# Side-chain choices in a minibinder against a bacterial DUF1214 protein

Target, a bacterial DUF1214 domain-containing protein: MGFYGADYRRRAIIAMTGTGANLPKDSIYAPAFVDSGERLLTGAHDYLLHFNKGELPPVDAFWSITVYNERGYLAENPAHRYAISPHLDELNYNSDGSLDILIGTSVPSKIAASNWLPAPEGPFNLILRMYWPKDQVLNGAWLPPAILRI

Starting binder, 68 residues: RVRLNYFRLGLNLYVVVVDLEDETVKRYEYPRSERKKAIAKFRELAKEYGADLDLSDEEFTNLQVVIN

Structure prediction before any mutation:
């Protein structure tokens, strides 16, 4: 029997408890499994997550993006960085007000390291967490941008 | 080698199967009014892959089940 025991279900339950503590207006989690070409996210490639000016996740509290490896765990990396968020990181915005987040296994040479979210070597998924999301998130007028393979 | 996901985004509920061996993603989409159907689909898939969920319907808000 190759099934995961209670520990893995408890990890999933922990995630639900974090989201299920309140109504959807308190928090929304949006996972990402594929790039814009419907290919699985994998550390064999680098990815760009781009937010146009004024199209950041519309929240009253904060948002974050976390990387999970193929086993569903936070991915260990040399930077000990598991998430990226504007409330904990000094993100560099482009001159036009847009934001670029690079997702990949290696520290970038052309974008500030503060905008880099380390990814594991193999398959991974992302979770965008939005706390106190505004109505546009709740009614679907705003959706997360596609993740571009670069 | 399978990841099952249940989540809400916008006006819909999603049940997503990520098969890492086949490199495929299968999506089932439900209006929020059909929450019971979305949960039933997730439980069906979980059972099919041999995962035993000890969760009430009320506890379904955002869930990933990892099956290796």
């Amino acid at each position: 029997m190759g099934f995961y025991g209670a520990d893995y279900r408890r990890r999933a339950i922990i995630a639900m408890t974090g989201t299920g503590a309140n109504l959807p207006k308190d928090s929304i989690y949006a996972p990402a499994f594929v790039d814009s070409g419907e290919r699985l996210l994998t550390g064999a490639h680098d990815y760009l997550l781009h937010f146009n000016k004024g199209e950041l996740p519309p929240v009253d509290a904060f948002w974050s993006i976390t990387v999970y490896n193929e086993r569903g765990y936070l991915a260990e990396n040399p930077a000990h960085r598991y998430a990226i968020s504007p409330h904990l990181d000094e993100l560099n915005y482009n001159s036009d007000g847009s934001l670029d987040i690079l997702i990949g296994t290696s520290v970038p040479s052309k974008i500030a390291a503060s905008n880099w979210l380390p990814a594991p070597e193999g398959p991974f998924n992302l979770i965008l967490r939005m706390y106190w999301p505004k109505d546009q998130v709740l009614n679907g007028a705003w959706l997360p941008p596609a993740i571009l393979r670069i | 080698r399978v990841r099952l996901n249940y989540f809400r985004l916008g006006l819909n509920l999603y049940v997503v199967v990520v098969d890492l061996e086949d490199e495929t993603v299968k999506r089932y989409e439900y209006p929020r009014s059909e929450r019971k159907k979305a949960i039933a689909k997730f439980r069906e898939l979980a059972k099919e892959y041999g995962a035993d969920l000890d969760l009430s319907d009320e506890e379904f808000t955002n869930l990933q089940v990892v099956i290796n």

The binder met the target mainly through its strands. Its first strand ran past target Glu70, Phe33 and Pro31 toward Pro24, Leu138 and Leu143. Its second also covered Phe33, its third formed a salt bridge with target Glu38, and its fourth lay against target Met16, Tyr29 and Arg71. All structures here were modelled rather than measured, so every effect on binding should be read as a prediction.

## The fourth strand and the loop before it

The first round introduced T61V at a binder loop threonine that rested against target Gly20. The design ranked higher and became the parent sequence. Val61 made no consistent target contact, and binder Arg3 lost its contacts with target Glu70 and Arg71, so the contacts did not explain the gain. Valine replaces threonine's hydroxyl with a methyl group, which may have suited the binder's own fold.

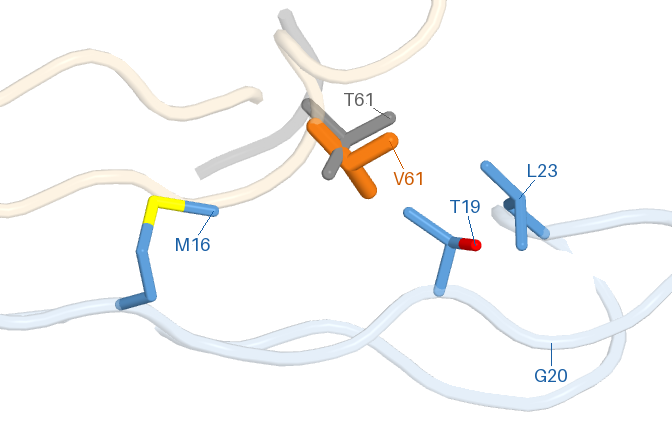
T61V near target Met16, Thr19, Gly20 and Leu23, with the old side chain in gray, the new one in orange and target residues in blue. Each close-up shows one of several predicted models, with close polar atoms joined by dashes; the description keeps to bonds found in a majority of the models.

Next, L63I altered a fourth-strand leucine that packed against target Met16. The ranking was essentially unchanged, and the parent sequence stayed. Ile63 only grazed Met16, while binder Arg3 regained its hydrogen bond to the target Glu70 backbone. Either these changes offset each other or the methionine contact mattered little.

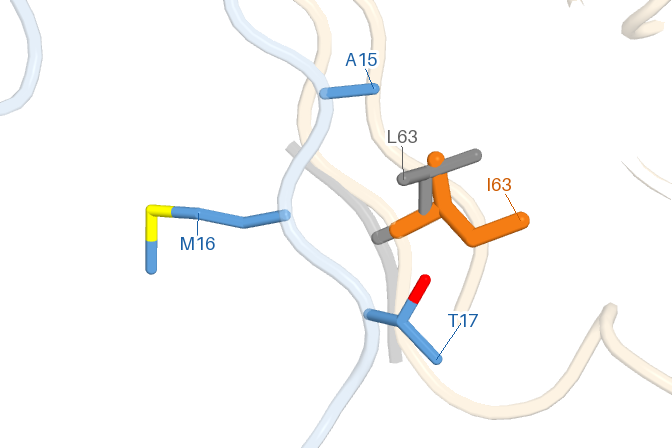
L63I beside target Ala15, Met16 and Thr17.

V61P replaced the newly installed valine, which had no lasting contact with the target. This was computed to be strongly unfavorable, and valine was kept. Pro61 had no regular target partner either. Proline restricts backbone angles and lacks an amide hydrogen, so the cost probably came from constraining the loop leading into the fourth strand.

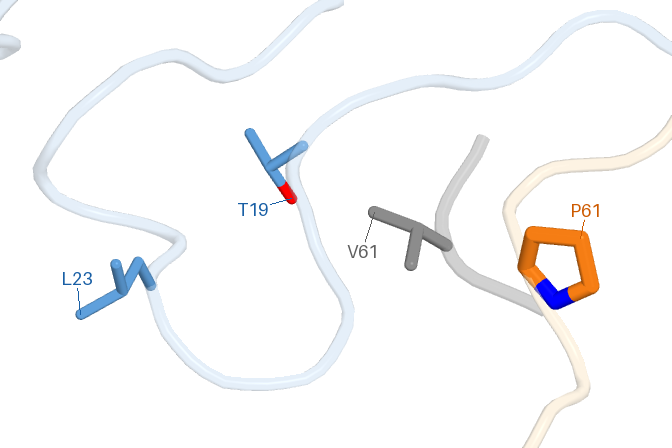
V61P near target Thr19 and Leu23.

## Loops and strands around the central contact

L20E put an acid in place of the binder loop leucine lying against target Glu70 and Pro123. The modelled interface deteriorated sharply. Glu20 hardly reached either residue, and the salt bridge from binder Arg1 to Glu70 disappeared. A carboxylate was likely a poor neighbor for both an acidic side chain and a nonpolar proline ring.

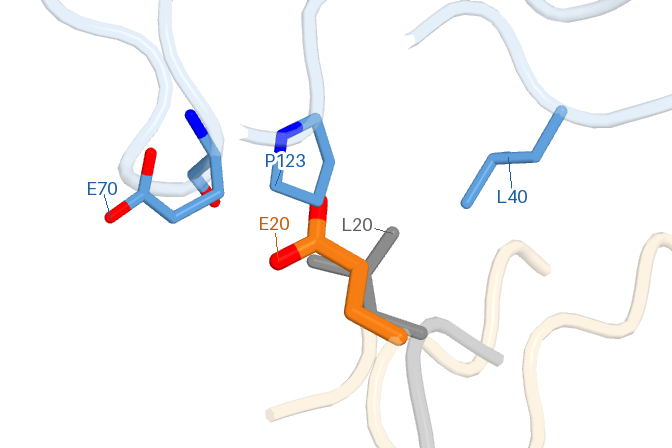
L20E with target Leu40, Glu70 and Pro123.

In the first strand, L9F enlarged a leucine that sat on target Leu143 and Pro144. It ranked far lower than the parent sequence. Phe9 kept both contacts and added target Ile28, Ala30 and Trp142, but neighboring binder Arg8 lost its hydrogen bond to the target Leu138 backbone. The ring may have won its extra contacts at the expense of the strand's fit.

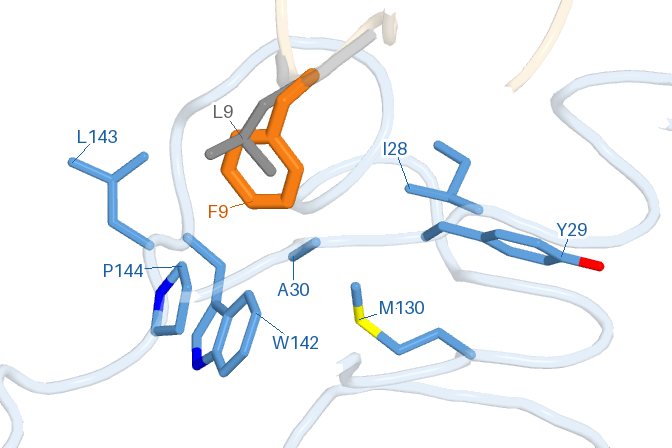
L9F among target Ile28, Ala30, Trp142, Leu143 and Pro144.

R8Q changed that neighboring arginine, which packed on target Pro24 as well as bonding to Leu138. The result ranked much worse. Gln8 still touched Pro24 but made no bond to Leu138, suggesting that arginine's reach and positive charge suited this backbone site in a way a shorter, neutral amide did not.

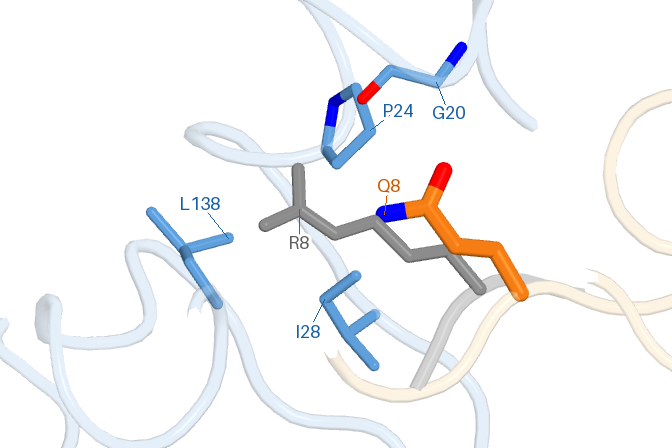
R8Q with target Gly20, Pro24, Ile28 and Leu138.

The substitution L53F fell on a binder loop leucine that only brushed target Ile14. It left the ranking about level and was not adopted. Phe53 found no stable partner on the target, consistent with a peripheral position where extra bulk had little to engage.

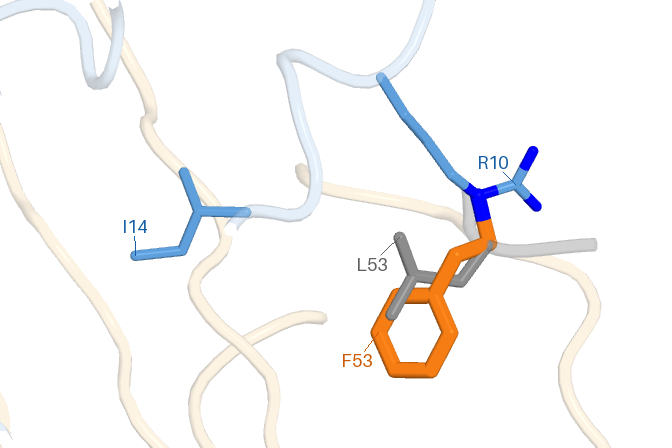
L53F near target Arg10 and Ile14.

R3E reversed the charge of a first-strand arginine that, in this model of the parent sequence, lay against target Phe124 and Asn125 and hydrogen-bonded to the latter. The design ranked far worse. The binder could no longer be placed with confidence, so no new contacts could be assigned. Repulsion from nearby target Glu70 was a plausible cause.

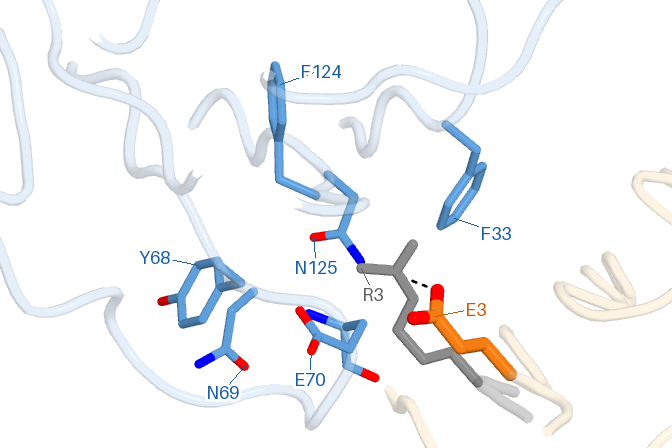
R3E with target Phe33, Asn69, Glu70, Phe124 and Asn125.

With R8N, attention returned to the binder arginine that contacted target Pro24 and the Leu138 backbone. The substitution was computed to be unfavorable. Asn8 lost both interactions and only skimmed target Ile28 and Tyr29. Like glutamine, it was presumably too short to stand in for arginine, although the contacts did not show why its penalty was smaller.

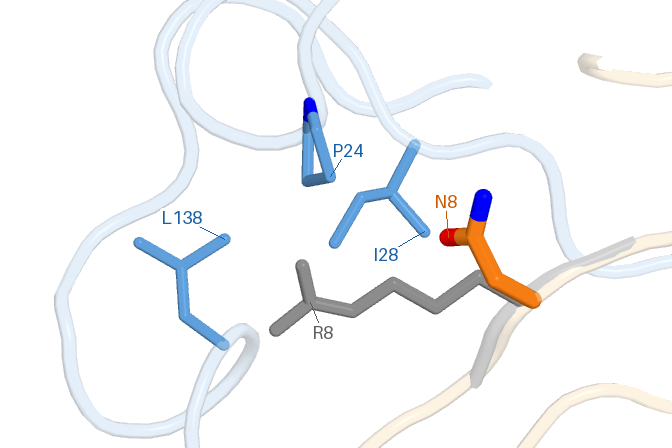
R8N with target Pro24, Ile28 and Leu138.

Q64E charged a fourth-strand glutamine whose backbone hydrogen-bonded to that of target Ala15. The modelled interface deteriorated, and the parent sequence was retained. The binder shifted, leaving Glu64 without that bond and only in faint contact with target Arg9 and Arg10. Binder Arg8 also left target Pro24, and binder Val66 left target Arg71. The acid may have been drawn toward the target's arginines, disturbing the strand pairing.

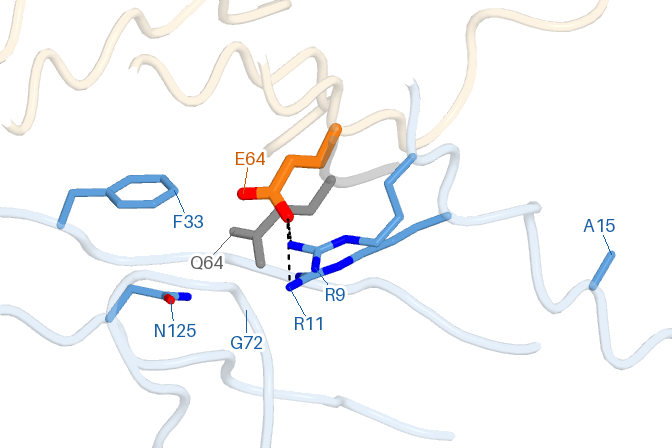
Q64E with target Arg9, Arg11 and Ala15 among the residues drawn.

## The Phe33 face and the interface rim

N5W placed a large aromatic at a first-strand asparagine that touched only target Phe33. The modelled interface improved, and this became the parent sequence. Trp5 spread across target Pro31, Phe33, Asn125 and Ile127. Binder Arg3 recovered its bond to the target Glu70 backbone, though binder Leu20 lost contact with Glu70 and Pro123. The ring probably covered a largely nonpolar patch that the small amide had left open.

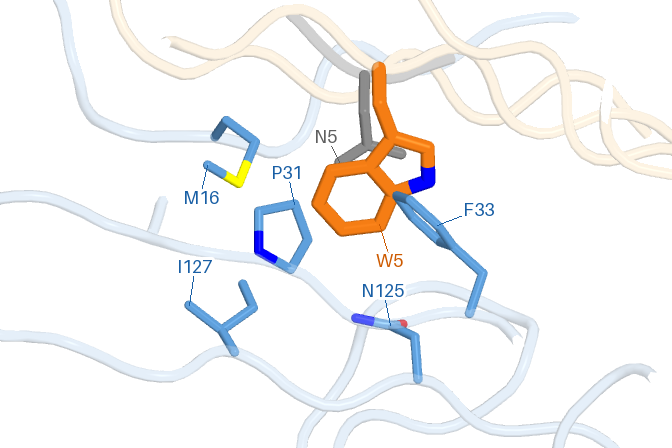
N5W against target Met16, Pro31, Phe33, Asn125 and Ile127.

Near the binder's C-terminus, I67F replaced an isoleucine resting on target Ala12. The two versions ranked about equally, so isoleucine stayed. Phe67 touched the same alanine and nothing more, suggesting that either hydrophobic side chain was adequate.

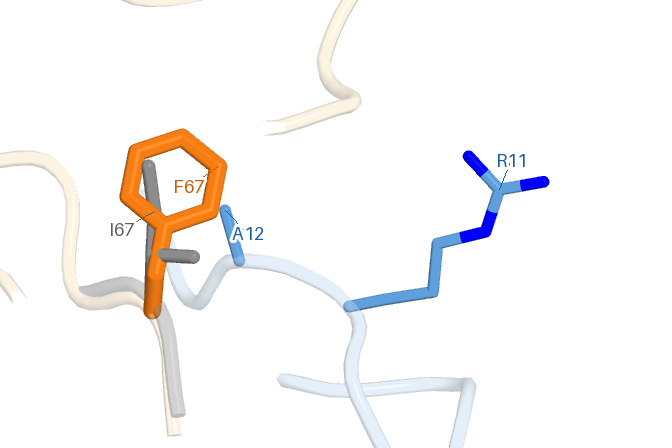
I67F beside target Arg11 and Ala12.

The following round tested R3W, at an arginine whose contact was now a hydrogen bond to the target Glu70 backbone. It ranked better and was carried into the parent sequence. Trp3 retained that bond while packing against target Phe33, Glu70, Phe124 and Asn125, and binder Leu20 returned to target Pro123. An indole offers both a hydrogen-bond donor and a broad nonpolar face, which likely suited this mixed site. A positive charge was apparently unnecessary, even though glutamate had fared badly.

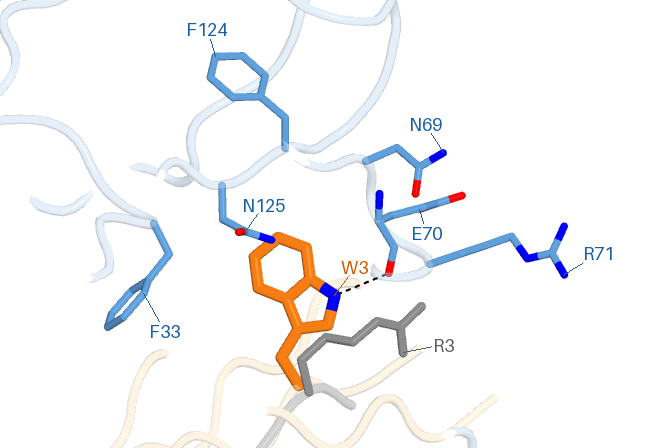
R3W with target Phe33, Asn69, Glu70, Arg71, Phe124 and Asn125.

R1F removed the charge from the binder's first residue, which packed and formed a salt bridge with target Glu70 but also sat near the like charge of target Arg71. No clear change in rank followed, and arginine remained. Phe1 lay against target Ile14, Glu70 and Arg71. Losing the attraction may have been balanced by added packing and relief of the repulsion.

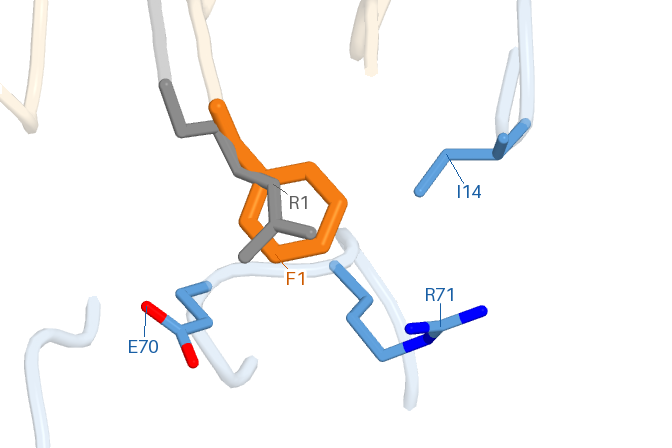
R1F with target Ile14, Glu70 and Arg71.

On the third strand, E23N shortened and neutralized a glutamate touching target Leu40. The substitution was computed to be roughly neutral and was not taken up. Asn23 kept the contact, which therefore seemed not to depend on charge.

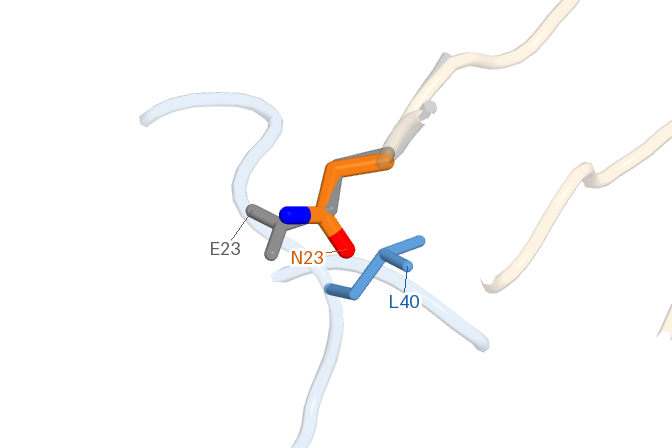
E23N beside target Leu40.

W5Y exchanged the binder tryptophan covering target Pro31, Phe33, Asn125 and Ile127 for a smaller aromatic. It ranked alongside the parent sequence, which kept tryptophan. Tyr5 held only Pro31 and Phe33, while binder Trp3 picked up target Pro123 and binder Val25 reached Phe33. An aromatic ring over Pro31 and Phe33 may thus have supplied most of the benefit at this position.

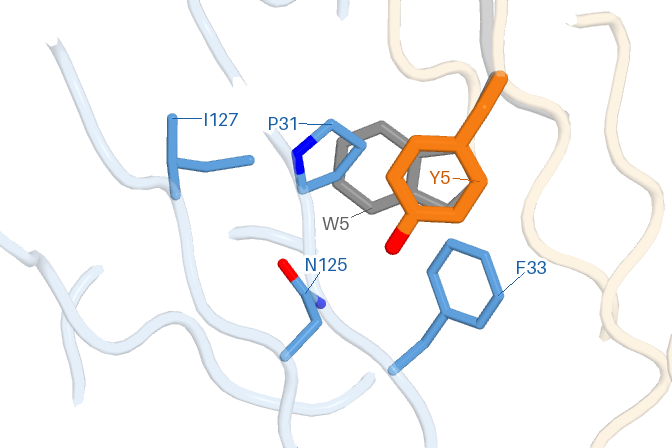
W5Y against target Pro31, Phe33, Asn125 and Ile127.

E59K reversed the charge of a binder loop glutamate with no persistent target contact. The design ranked lower and was set aside. The binder moved on the target, and Lys59 barely met target Thr17. The direct contacts offered little explanation, though an altered charge balance or loop shape could have contributed.

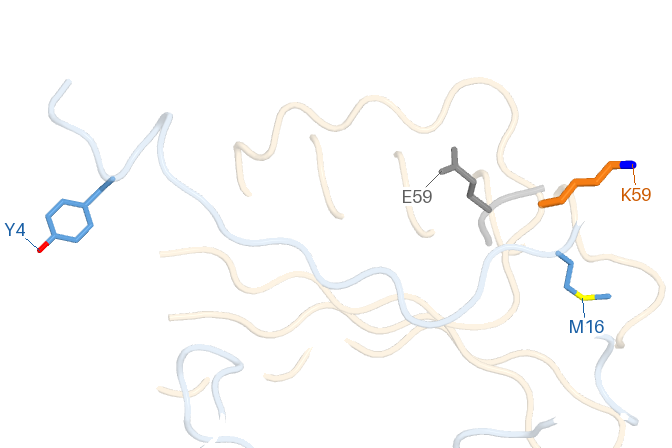
E59K near target Tyr4 and Met16.

## What the target favors

The best design carried R3W+N5W+T61V and ranked far higher than the starting binder, with a confidently predicted interface.

Its sequence: RVWLWYFRLGLNLYVVVVDLEDETVKRYEYPRSERKKAIAKFRELAKEYGADLDLSDEEFVNLQVVIN

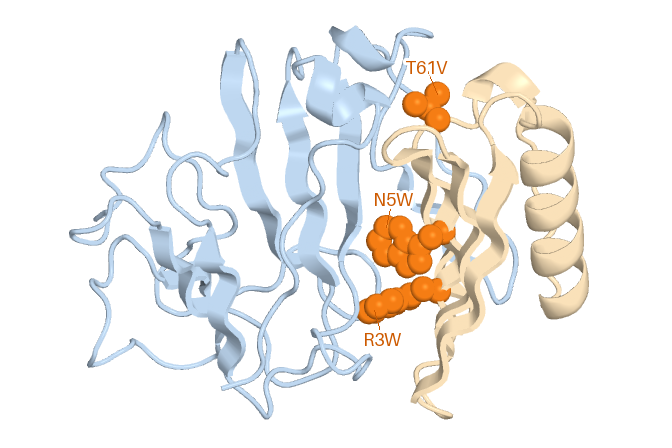
The final complex, with the target in pale blue, the binder in pale orange and side chains that differ from the start as orange spheres.

The predictions favored a first strand with aromatics around target Phe33: tryptophan at binder position 3, bonding to the Glu70 backbone, and tryptophan or tyrosine at position 5, covering Pro31. Farther along, they favored Arg8 reaching the target Leu138 backbone and leucine at position 9 against target Leu143 and Pro144. Binder Leu20 beside target Pro123 and Val61 ahead of the fourth strand were also preferred. That strand paired with the target backbone through binder Val66 and target Ile13. Binder Phe7, Val16, Val18 and the salt bridge from Arg27 to target Glu38 also supported the modelled interface, but were never varied.

Binder positions 1, 23, 53, 63 and 67 each tolerated the one alternative tried. The predictions argued against glutamate at 3, 20 or 64, shorter amides at 8, phenylalanine at 9, proline at 61 and lysine at 59. Added bulk was favored around target Phe33, but elsewhere more contacts alone did not bring a better rank.